Client: The target is RNA polymerase sigma-70 factor from Sphingobacterium: MNAVDSDKVLFAKYYRSLCYFAMQMVRDESLAEDLAQDAFVTYFQQRGSLSGEEKAIKSFLYATVKYAVYNLNRKSKTVEKFWQRSGYQESDDIDYEHQVIRAEFMAAIYATLSTLPEGCQRVMTMTYIDGFTNEEIAEQLKISLNTIKTQKKRGLHVLRSKLRPDYFSIIFAWFLIA

The starting minibinder is: DDDDDDDDDPRARRQLYLYLFFAELREESRAWRARHGDGADPPLYLLLFTPDEIDRILDALRSSPAFRAFLRA

Predicted starting complex, target first:
Amino acid sequence: MNAVDSDKVLFAKYYRSLCYFAMQMVRDESLAEDLAQDAFVTYFQQRGSLSGEEKAIKSFLYATVKYAVYNLNRKSKTVEKFWQRSGYQESDDIDYEHQVIRAEFMAAIYATLSTLPEGCQRVMTMTYIDGFTNEEIAEQLKISLNTIKTQKKRGLHVLRSKLRPDYFSIIFAWFLIA
Amino acid sequence: DDDDDDDDDPRARRQLYLYLFFAELREESRAWRARHGDGADPPLYLLLFTPDEIDRILDALRSSPAFRAFLRA
Repeated sequence: MNAVDSDKVLFAKYYRSLCYFAMQMVRDESLAEDLAQDAFVTYFQQRGSLSGEEKAIKSFLYATVKYAVYNLNRKSKTVEKFWQRSGYQESDDIDYEHQVIRAEFMAAIYATLSTLPEGCQRVMTMTYIDGFTNEEIAEQLKISLNTIKTQKKRGLHVLRSKLRPDYFSIIFAWFLIA
Repeated sequence: DDDDDDDDDPRARRQLYLYLFFAELREESRAWRARHGDGADPPLYLLLFTPDEIDRILDALRSSPAFRAFLRA
């Protein structure tokens, strides 16, 4: 695997969670995407001087986004409100780690969505990503409202089966290994 | 802090992060239902854990001795 292939794997793995992390801070989807992309550009420019360990790369990417938000918000009046709302103190490190956990949870949900059986994946994507109503889905896919409800129930069951055991296992490992 | 005092107890800090995460899910679920009622589809991330599961997780975290000591500090 060459460096370009490794870079693509890292981007695919972390880009969406970085976007969710940035969104929590700026509440502007286009800006959040730019910040996540810029974090990867910064990483690729500096990776020769950084640890190749994936945990360190992840930490660098998230820290880069956090720092970029701080510097970028100097241009607007929202900098004061952002920092006042977040309450900068020792608790800011705790807020940071909490926001990372939340971003990874969101990314894991949407990554798992892509693994669902095709029928329920389509209905779930239209509902929860694209924001379509059941009536709109019924019209577009030419299926009944009852079929939509059944597919959503099935999709949710599969998501819960795949995600909840992993999250409980991670939670227990955090408690036990500590 | 001094060299002997390790305030970054990994277990206590991880328990705090998990508590905040599940407490936030609980509050967002309550706010969603207050705003939209039972008929609207909530965001998917609010559907993965039931309220009872979240309450049990939060109770377990509150019962942890390390977490309780961390909160009093």

Consultant: All the structures and binding changes here are a computational model's predictions, not experimental observations.

Client: The first trial puts isoleucine in place of Leu48 in the binder's second helix. The leucine lies against the target's Phe105, Ile109, Leu159 and Leu163, with a backbone hydrogen bond to Arg164. What happens?

Consultant: Predicted binding is greatly improved, making this the current lead. Ile48 keeps those hydrophobic partners, but its backbone bonds to the target's Arg160 instead. Binder Phe22 also gains target Tyr167, and binder Glu53 gains target Phe168. The branching near isoleucine's backbone may seat the binder better, though the contacts hardly explain so large a gain.

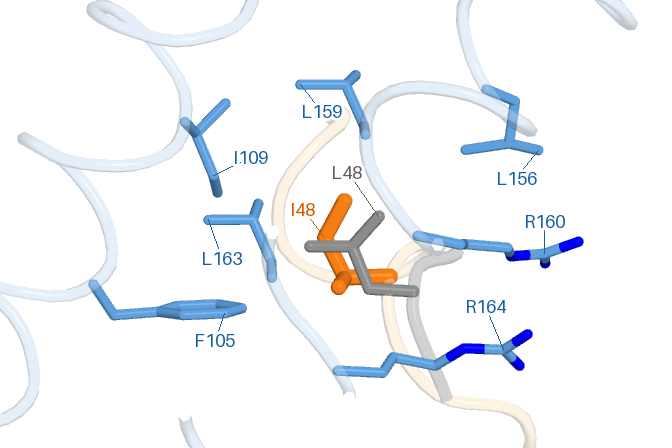
Isoleucine (orange) in place of Leu48 (gray), with target residues in blue, including Phe105, Ile109, Leu159 and Leu163. These views use one predicted model apiece and draw its polar contacts as dashes; the description keeps to bonds found in a majority of the models.

Client: What about isoleucine in place of Leu25, alanine in place of Leu44 and glutamine in place of Leu47? On the target, Leu25 touches Phe105; Leu44 meets Ile109, Leu113, Met124, Tyr128 and Leu159; and Leu47 meets Tyr128 and Leu156, its backbone bonding to Arg160.

Consultant: Predicted binding is far weaker, and the binder cannot be placed reliably. Stripping hydrophobic bulk from the second helix is a plausible cause, but the substitutions cannot be judged separately.

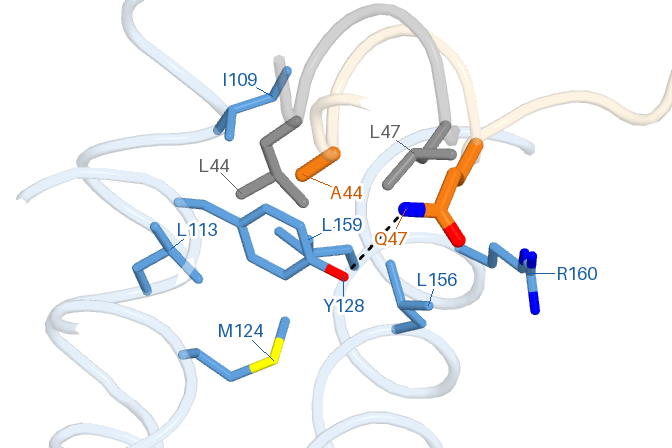
Alanine in place of Leu44 and glutamine in place of Leu47, with target Ile109, Met124, Tyr128, Leu156 and Leu159.

Client: And glutamine in place of Ala60, which touches the target's Phe175 from the third helix?

Consultant: Predicted binding is essentially unchanged, so the lead stays. Gln60 also touches Phe175, suggesting room for a longer side chain but little reward.

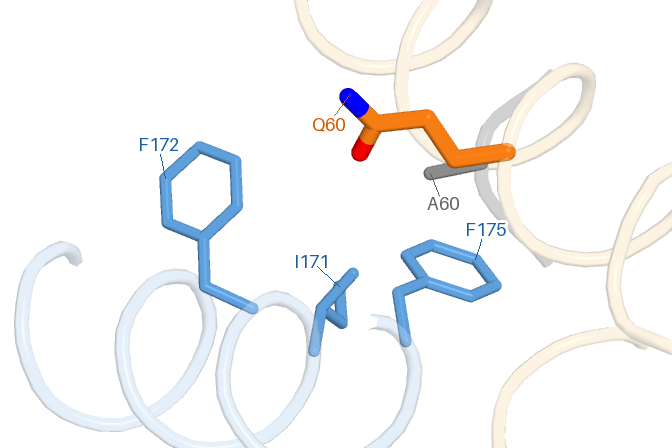
Glutamine in place of Ala60, with target Ile171, Phe172 and Phe175.

Client: Glu53, in the same helix, rests against the target's Arg164 and Phe168 and forms a salt bridge with that arginine. How does glycine in place of Glu53 fare?

Consultant: It is a poorer predicted binder than the current lead. Gly53 makes no lasting target contact, and binder Phe22 loses target Tyr167. The missing salt bridge probably matters, and glycine may also loosen the helix.

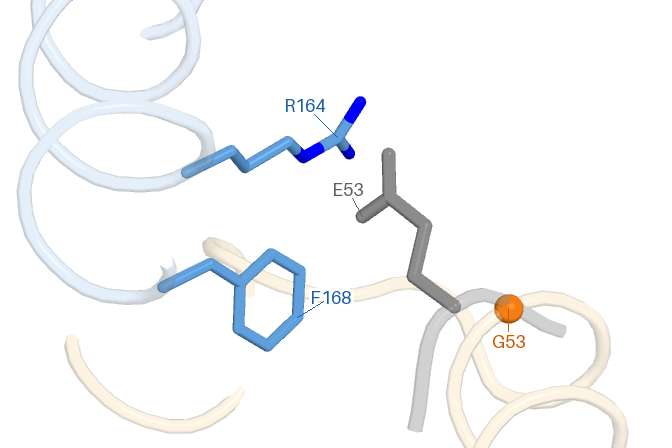
Glycine in place of Glu53, with target Arg164 and Phe168.

Client: What about methionine in place of Phe49, a loop residue set against the target's Phe105, Arg164 and Tyr167?

Consultant: Predicted binding is reduced. Met49 only grazes Tyr167, and binder Glu53 packs less against target Arg164. A flexible chain apparently cannot replace a flat ring among these aromatic neighbours.

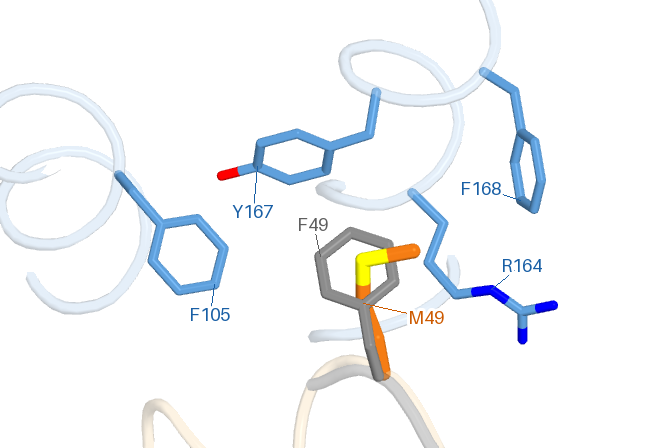
Methionine in place of Phe49, with target Phe105, Arg164, Tyr167 and Phe168.

Client: In the first helix, Leu18 touches the target's Ile101 in the current lead. What does tyrosine in place of Leu18 do?

Consultant: It is predicted to bind more tightly and becomes the current lead. Tyr18 keeps Ile101 and reaches the target's Tyr167, Ile170 and Trp174, while binder Phe49 gains target Phe168. The larger ring seems to bridge hydrophobic surfaces that leucine cannot span.

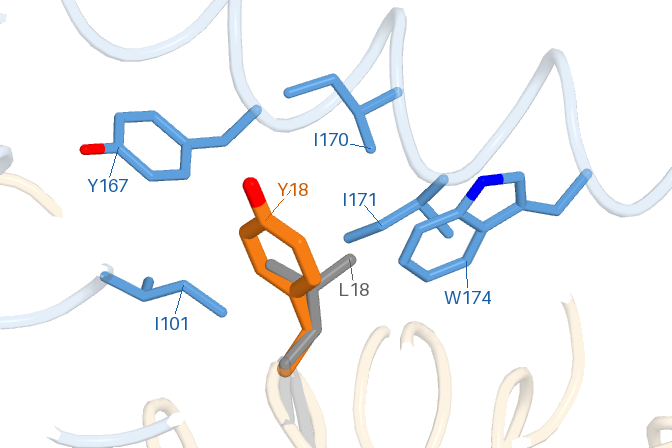
Tyrosine in place of Leu18, with target Ile101, Tyr167, Ile170 and Trp174.

Client: Next come isoleucine in place of Arg14, isoleucine in place of Tyr18 and histidine in place of Glu24. Tyr18 has the contacts just described, Arg14 leans on target Trp174, and Glu24 has a hydrogen bond to target His98 and a salt bridge to Arg102.

Consultant: This scores far below the current lead. Ile14 touches the target's Phe175, and Ile18 trades the tyrosine's partners for Ile171. His24 keeps the hydrogen bond but loses the salt bridge. Losing the ring and losing the charge could both contribute.

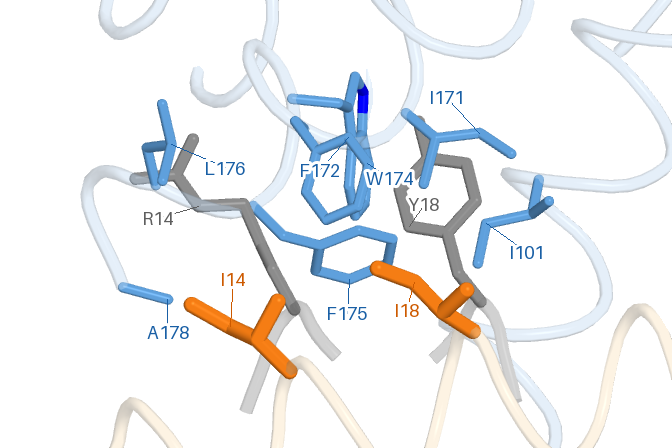
Isoleucine in place of both Tyr18 and Arg14, with target Ile101, Ile171, Trp174 and Phe175.

Client: How about glutamate in place of Pro10, tyrosine in place of Leu16 and asparagine in place of Tyr17? Pro10 has no persistent contact, Leu16 touches target Ile94, and Tyr17 touches Ile94, Glu97 and Ile101.

Consultant: Predicted binding is stronger, and all three substitutions enter the current lead. Glu10 brushes the target's Lys55, Tyr16 keeps Ile94, and Asn17 hydrogen-bonds to Glu97 and the backbone of His98. Binder Arg13 also gains a salt bridge to Glu97. Better polar pairing may explain the gain, though no substitution can take sole credit.

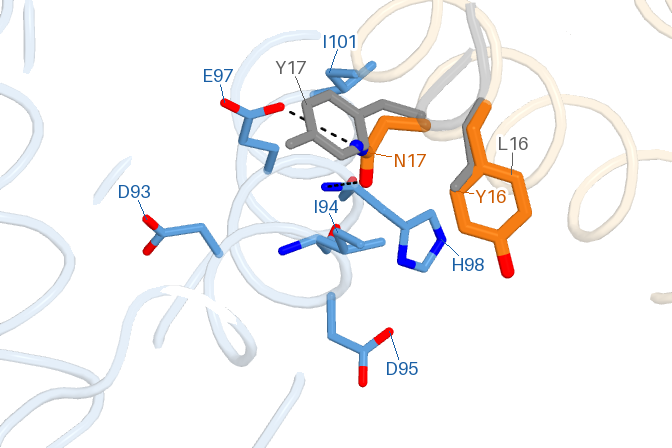
Asparagine in place of Tyr17 and tyrosine in place of Leu16, with target Ile94, Glu97, His98 and Ile101.

Client: And methionine in place of Gln15, which lies against the target's Trp174?

Consultant: It scores about level with the current lead and is not kept. Met15 holds Trp174. Binder Arg11 gains target Ile177, but binder Arg14 and Tyr18 lose Trp174, so gains and losses may offset each other.

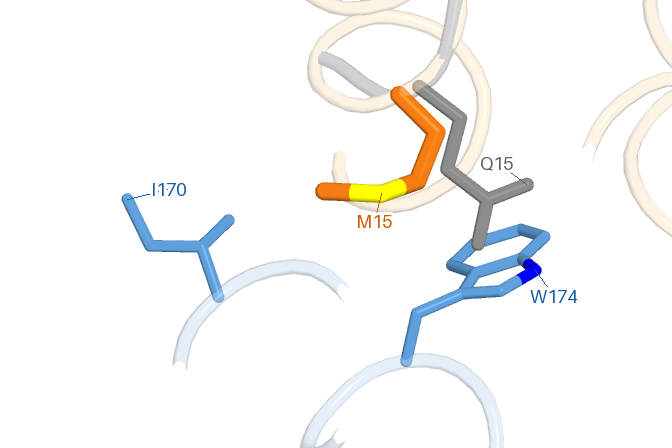
Methionine in place of Gln15, with target Ile170 and Trp174.

Client: Back to the alanine beside the target's Phe175: what does phenylalanine in place of Ala60 give?

Consultant: Predicted binding is about the same, and alanine stays. Phe60 adds the target's Phe172 while keeping Phe175. As with glutamine, extra size seems tolerated here without being useful.

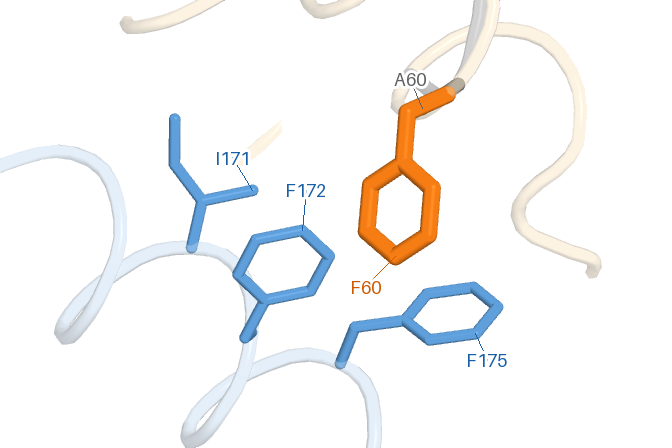
Phenylalanine in place of Ala60, with target Ile171, Phe172 and Phe175.

Client: What about methionine in place of Glu24, the partner of the target's His98 and Arg102?

Consultant: It is predicted to bind more weakly. Met24 only skims those residues, with neither hydrogen bond nor salt bridge. This single substitution suggests the negative charge matters, which also fits the histidine variant.

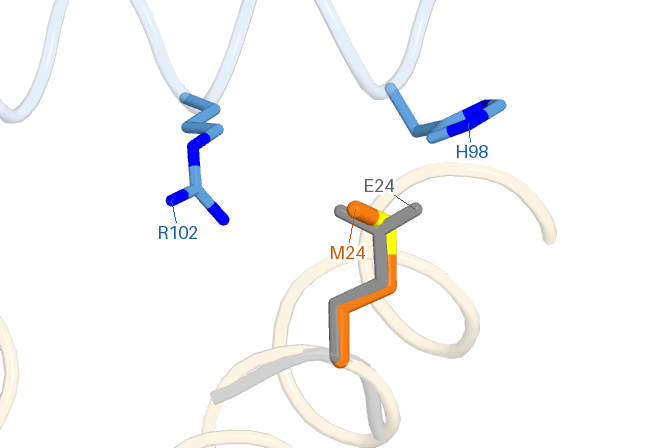
Methionine in place of Glu24, with target His98 and Arg102.

Client: Now take isoleucine in place of Tyr45, aspartate in place of Thr50 and phenylalanine in place of Ser64. On the target, Tyr45 touches Met106, Thr50 grazes Arg160 and Arg164, and Ser64 touches Phe175.

Consultant: Predicted binding is effectively unchanged, so the lead stands. Ile45 adds the target's Arg102, Phe105 and Ile109, Asp50 forms a salt bridge with Arg160, and Phe64 adds Trp174 and Ala178. However, binder Phe22 loses target Ile171 and binder Leu25 loses target Phe105, perhaps cancelling any benefit.

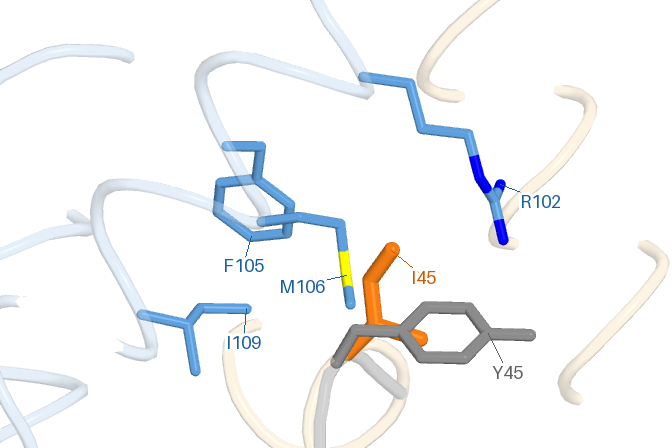
Isoleucine in place of Tyr45, with target Arg102, Phe105, Met106 and Ile109.

Client: What of leucine in place of Asn17, leucine in place of Glu24 and tyrosine in place of Glu53? The old residues bond to the target's Glu97 and His98, His98 and Arg102, and Arg164, respectively.

Consultant: Predicted binding is sharply reduced. Leu17 and Leu24 merely rest against the target's Glu97 and His98, respectively. Tyr53 touches Arg164 and Pro165 and hydrogen-bonds to the Leu163 backbone, but makes no salt bridge. The combined loss of polar pairings is the likely cause.

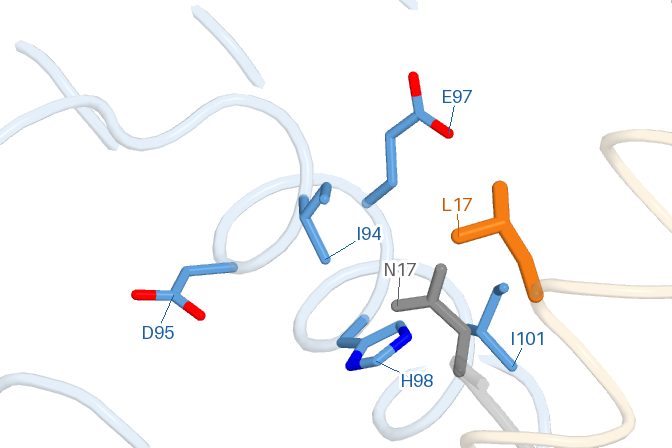
Leucine in place of Asn17, with target Ile94, Glu97, His98 and Ile101.

Client: Suppose tyrosine in place of Glu53 comes with phenylalanine in place of Leu20 and lysine in place of Leu47. Glu53 pairs with target Arg164, Leu20 touches target His98, and Leu47 lies against target Tyr128 and Leu156.

Consultant: That is a much poorer predicted binder, and its position shifts. Phe20 has no stable contact, Lys47 hydrogen-bonds to the target's Tyr128, and Tyr53 bonds to the target backbone at Arg160, Leu163 and Arg164. Binder Arg11, Arg14 and Gln15 all lose target Trp174. The new hydrogen bonds apparently cannot offset the lost salt bridge and packing.

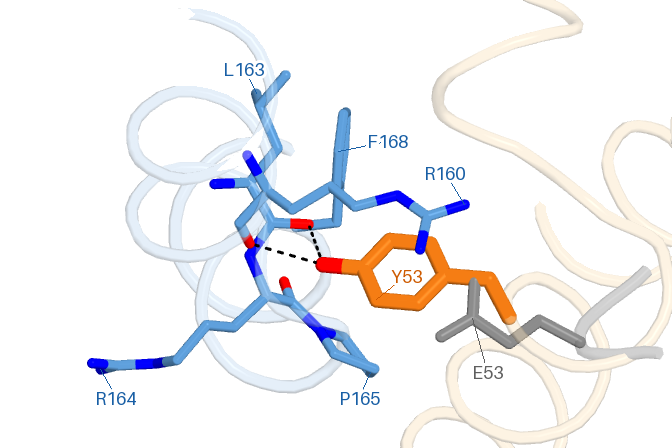
Tyrosine in place of Glu53, with target Arg160, Leu163, Arg164 and Pro165.

Client: And lysine in place of Arg14, which leans on the target's Trp174?

Consultant: It scores about even with the current lead, which keeps arginine. Lys14 retains Trp174, although its charge comes near the target's similarly positive Lys55. Either long side chain seems able to cover the ring.

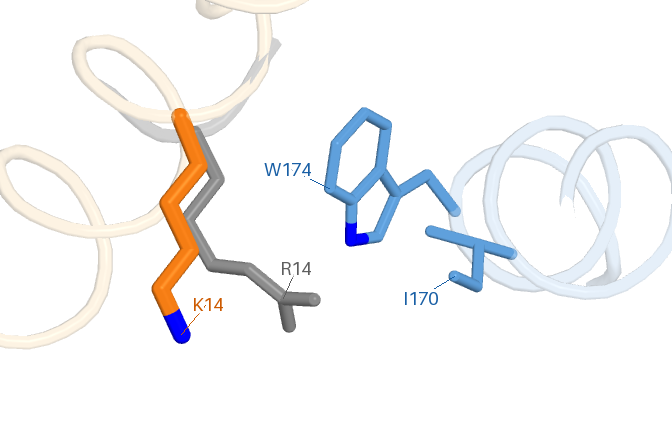
Lysine in place of Arg14, with target Ile170 and Trp174.

Client: How does valine in place of Ile57 do? The isoleucine meets the target's Phe168 and Ile171.

Consultant: Predicted binding is practically unchanged, and the lead stays. Val57 reaches the same residues, so isoleucine's extra carbon looks dispensable.

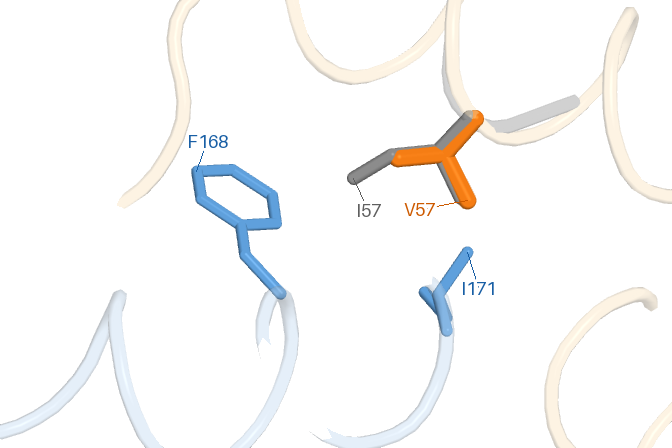
Valine in place of Ile57, with target Phe168 and Ile171.

Client: Consider valine in place of Arg11, lysine in place of Asn17 and aspartate in place of Leu47. On the target, Arg11 touches Trp174, Asn17 bonds to Glu97 and His98, and Leu47 touches Tyr128 and Leu156.

Consultant: Predicted binding is weaker. Val11 keeps Trp174. Lys17 gains a salt bridge to Glu97 but loses His98, while Asp47 gains one to the target's Arg160 but loses Tyr128. The new charge pairs may be worth less than the contacts they displace.

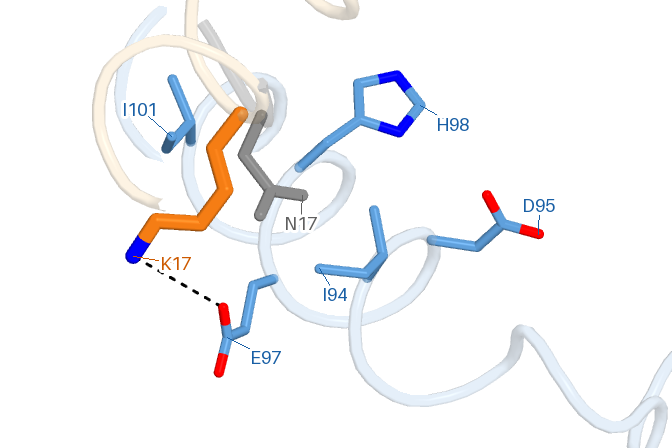
Lysine in place of Asn17, with target Ile94, Glu97, His98 and Ile101.

Client: What about proline in place of Glu28, which forms a salt bridge from the first helix to the target's Arg102?

Consultant: It scores far below the current lead, and no dependable bound arrangement emerges. Proline removes the charge and tends to disrupt helices, so either effect could be responsible.

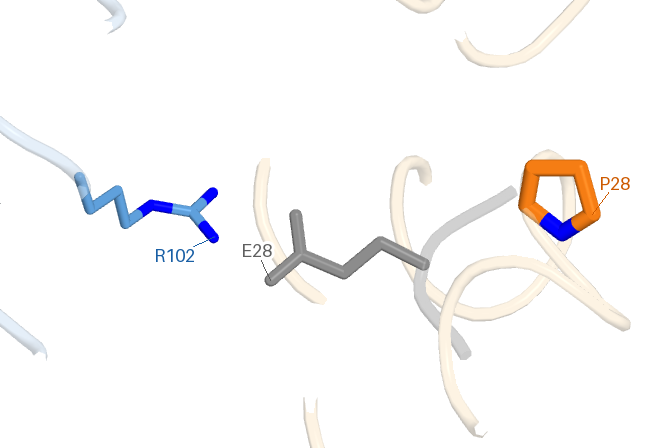
Proline in place of Glu28, overlaid on the earlier design's pose, with target Arg102.

Client: Which design comes out best overall?

Consultant: The one carrying Glu10, Tyr16, Asn17, Tyr18 and Ile48. Its predicted binding is far stronger than the starting design's, and its interface is modelled with confidence: DDDDDDDDDERARRQYNYYLFFAELREESRAWRARHGDGADPPLYLLIFTPDEIDRILDALRSSPAFRAFLRA

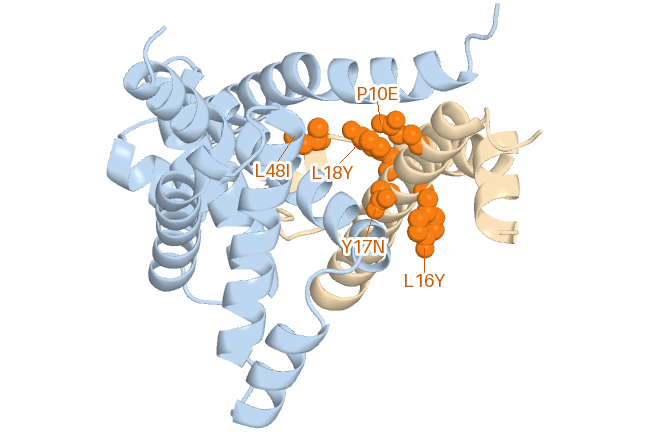
The whole final complex, with the target pale blue, the binder pale orange and side chains that differ from the start as orange spheres.

Client: So what does this target want from a binder?

Consultant: The predictions favor a hydrophobic core with specific polar partners around it. Binder Ile48 suits the patch formed by the target's Phe105, Ile109, Leu159 and Leu163. Rings are favored at binder positions 18 and 49, both near target Tyr167, with Tyr18 reaching on to Trp174. The binder's Phe21, Phe22, Leu44 and Leu47 complete that surface, though their individual worth is untested.

Around the core, the predictions favor glutamate at binder positions 24 and 28, facing target Arg102, and at 53, facing target Arg164. A small hydrogen-bonding residue at binder position 17 appears to suit target Glu97 and His98, though that evidence comes from combined substitutions. Binder positions 14, 15, 57 and 60 tolerate the single substitutions tried.

The predictions argue against removing those glutamates, giving up the rings or putting proline at position 28, and less certainly against shrinking Leu44 or making Leu47 polar. Extra contacts alone do not ensure stronger predicted binding, especially when they displace existing ones.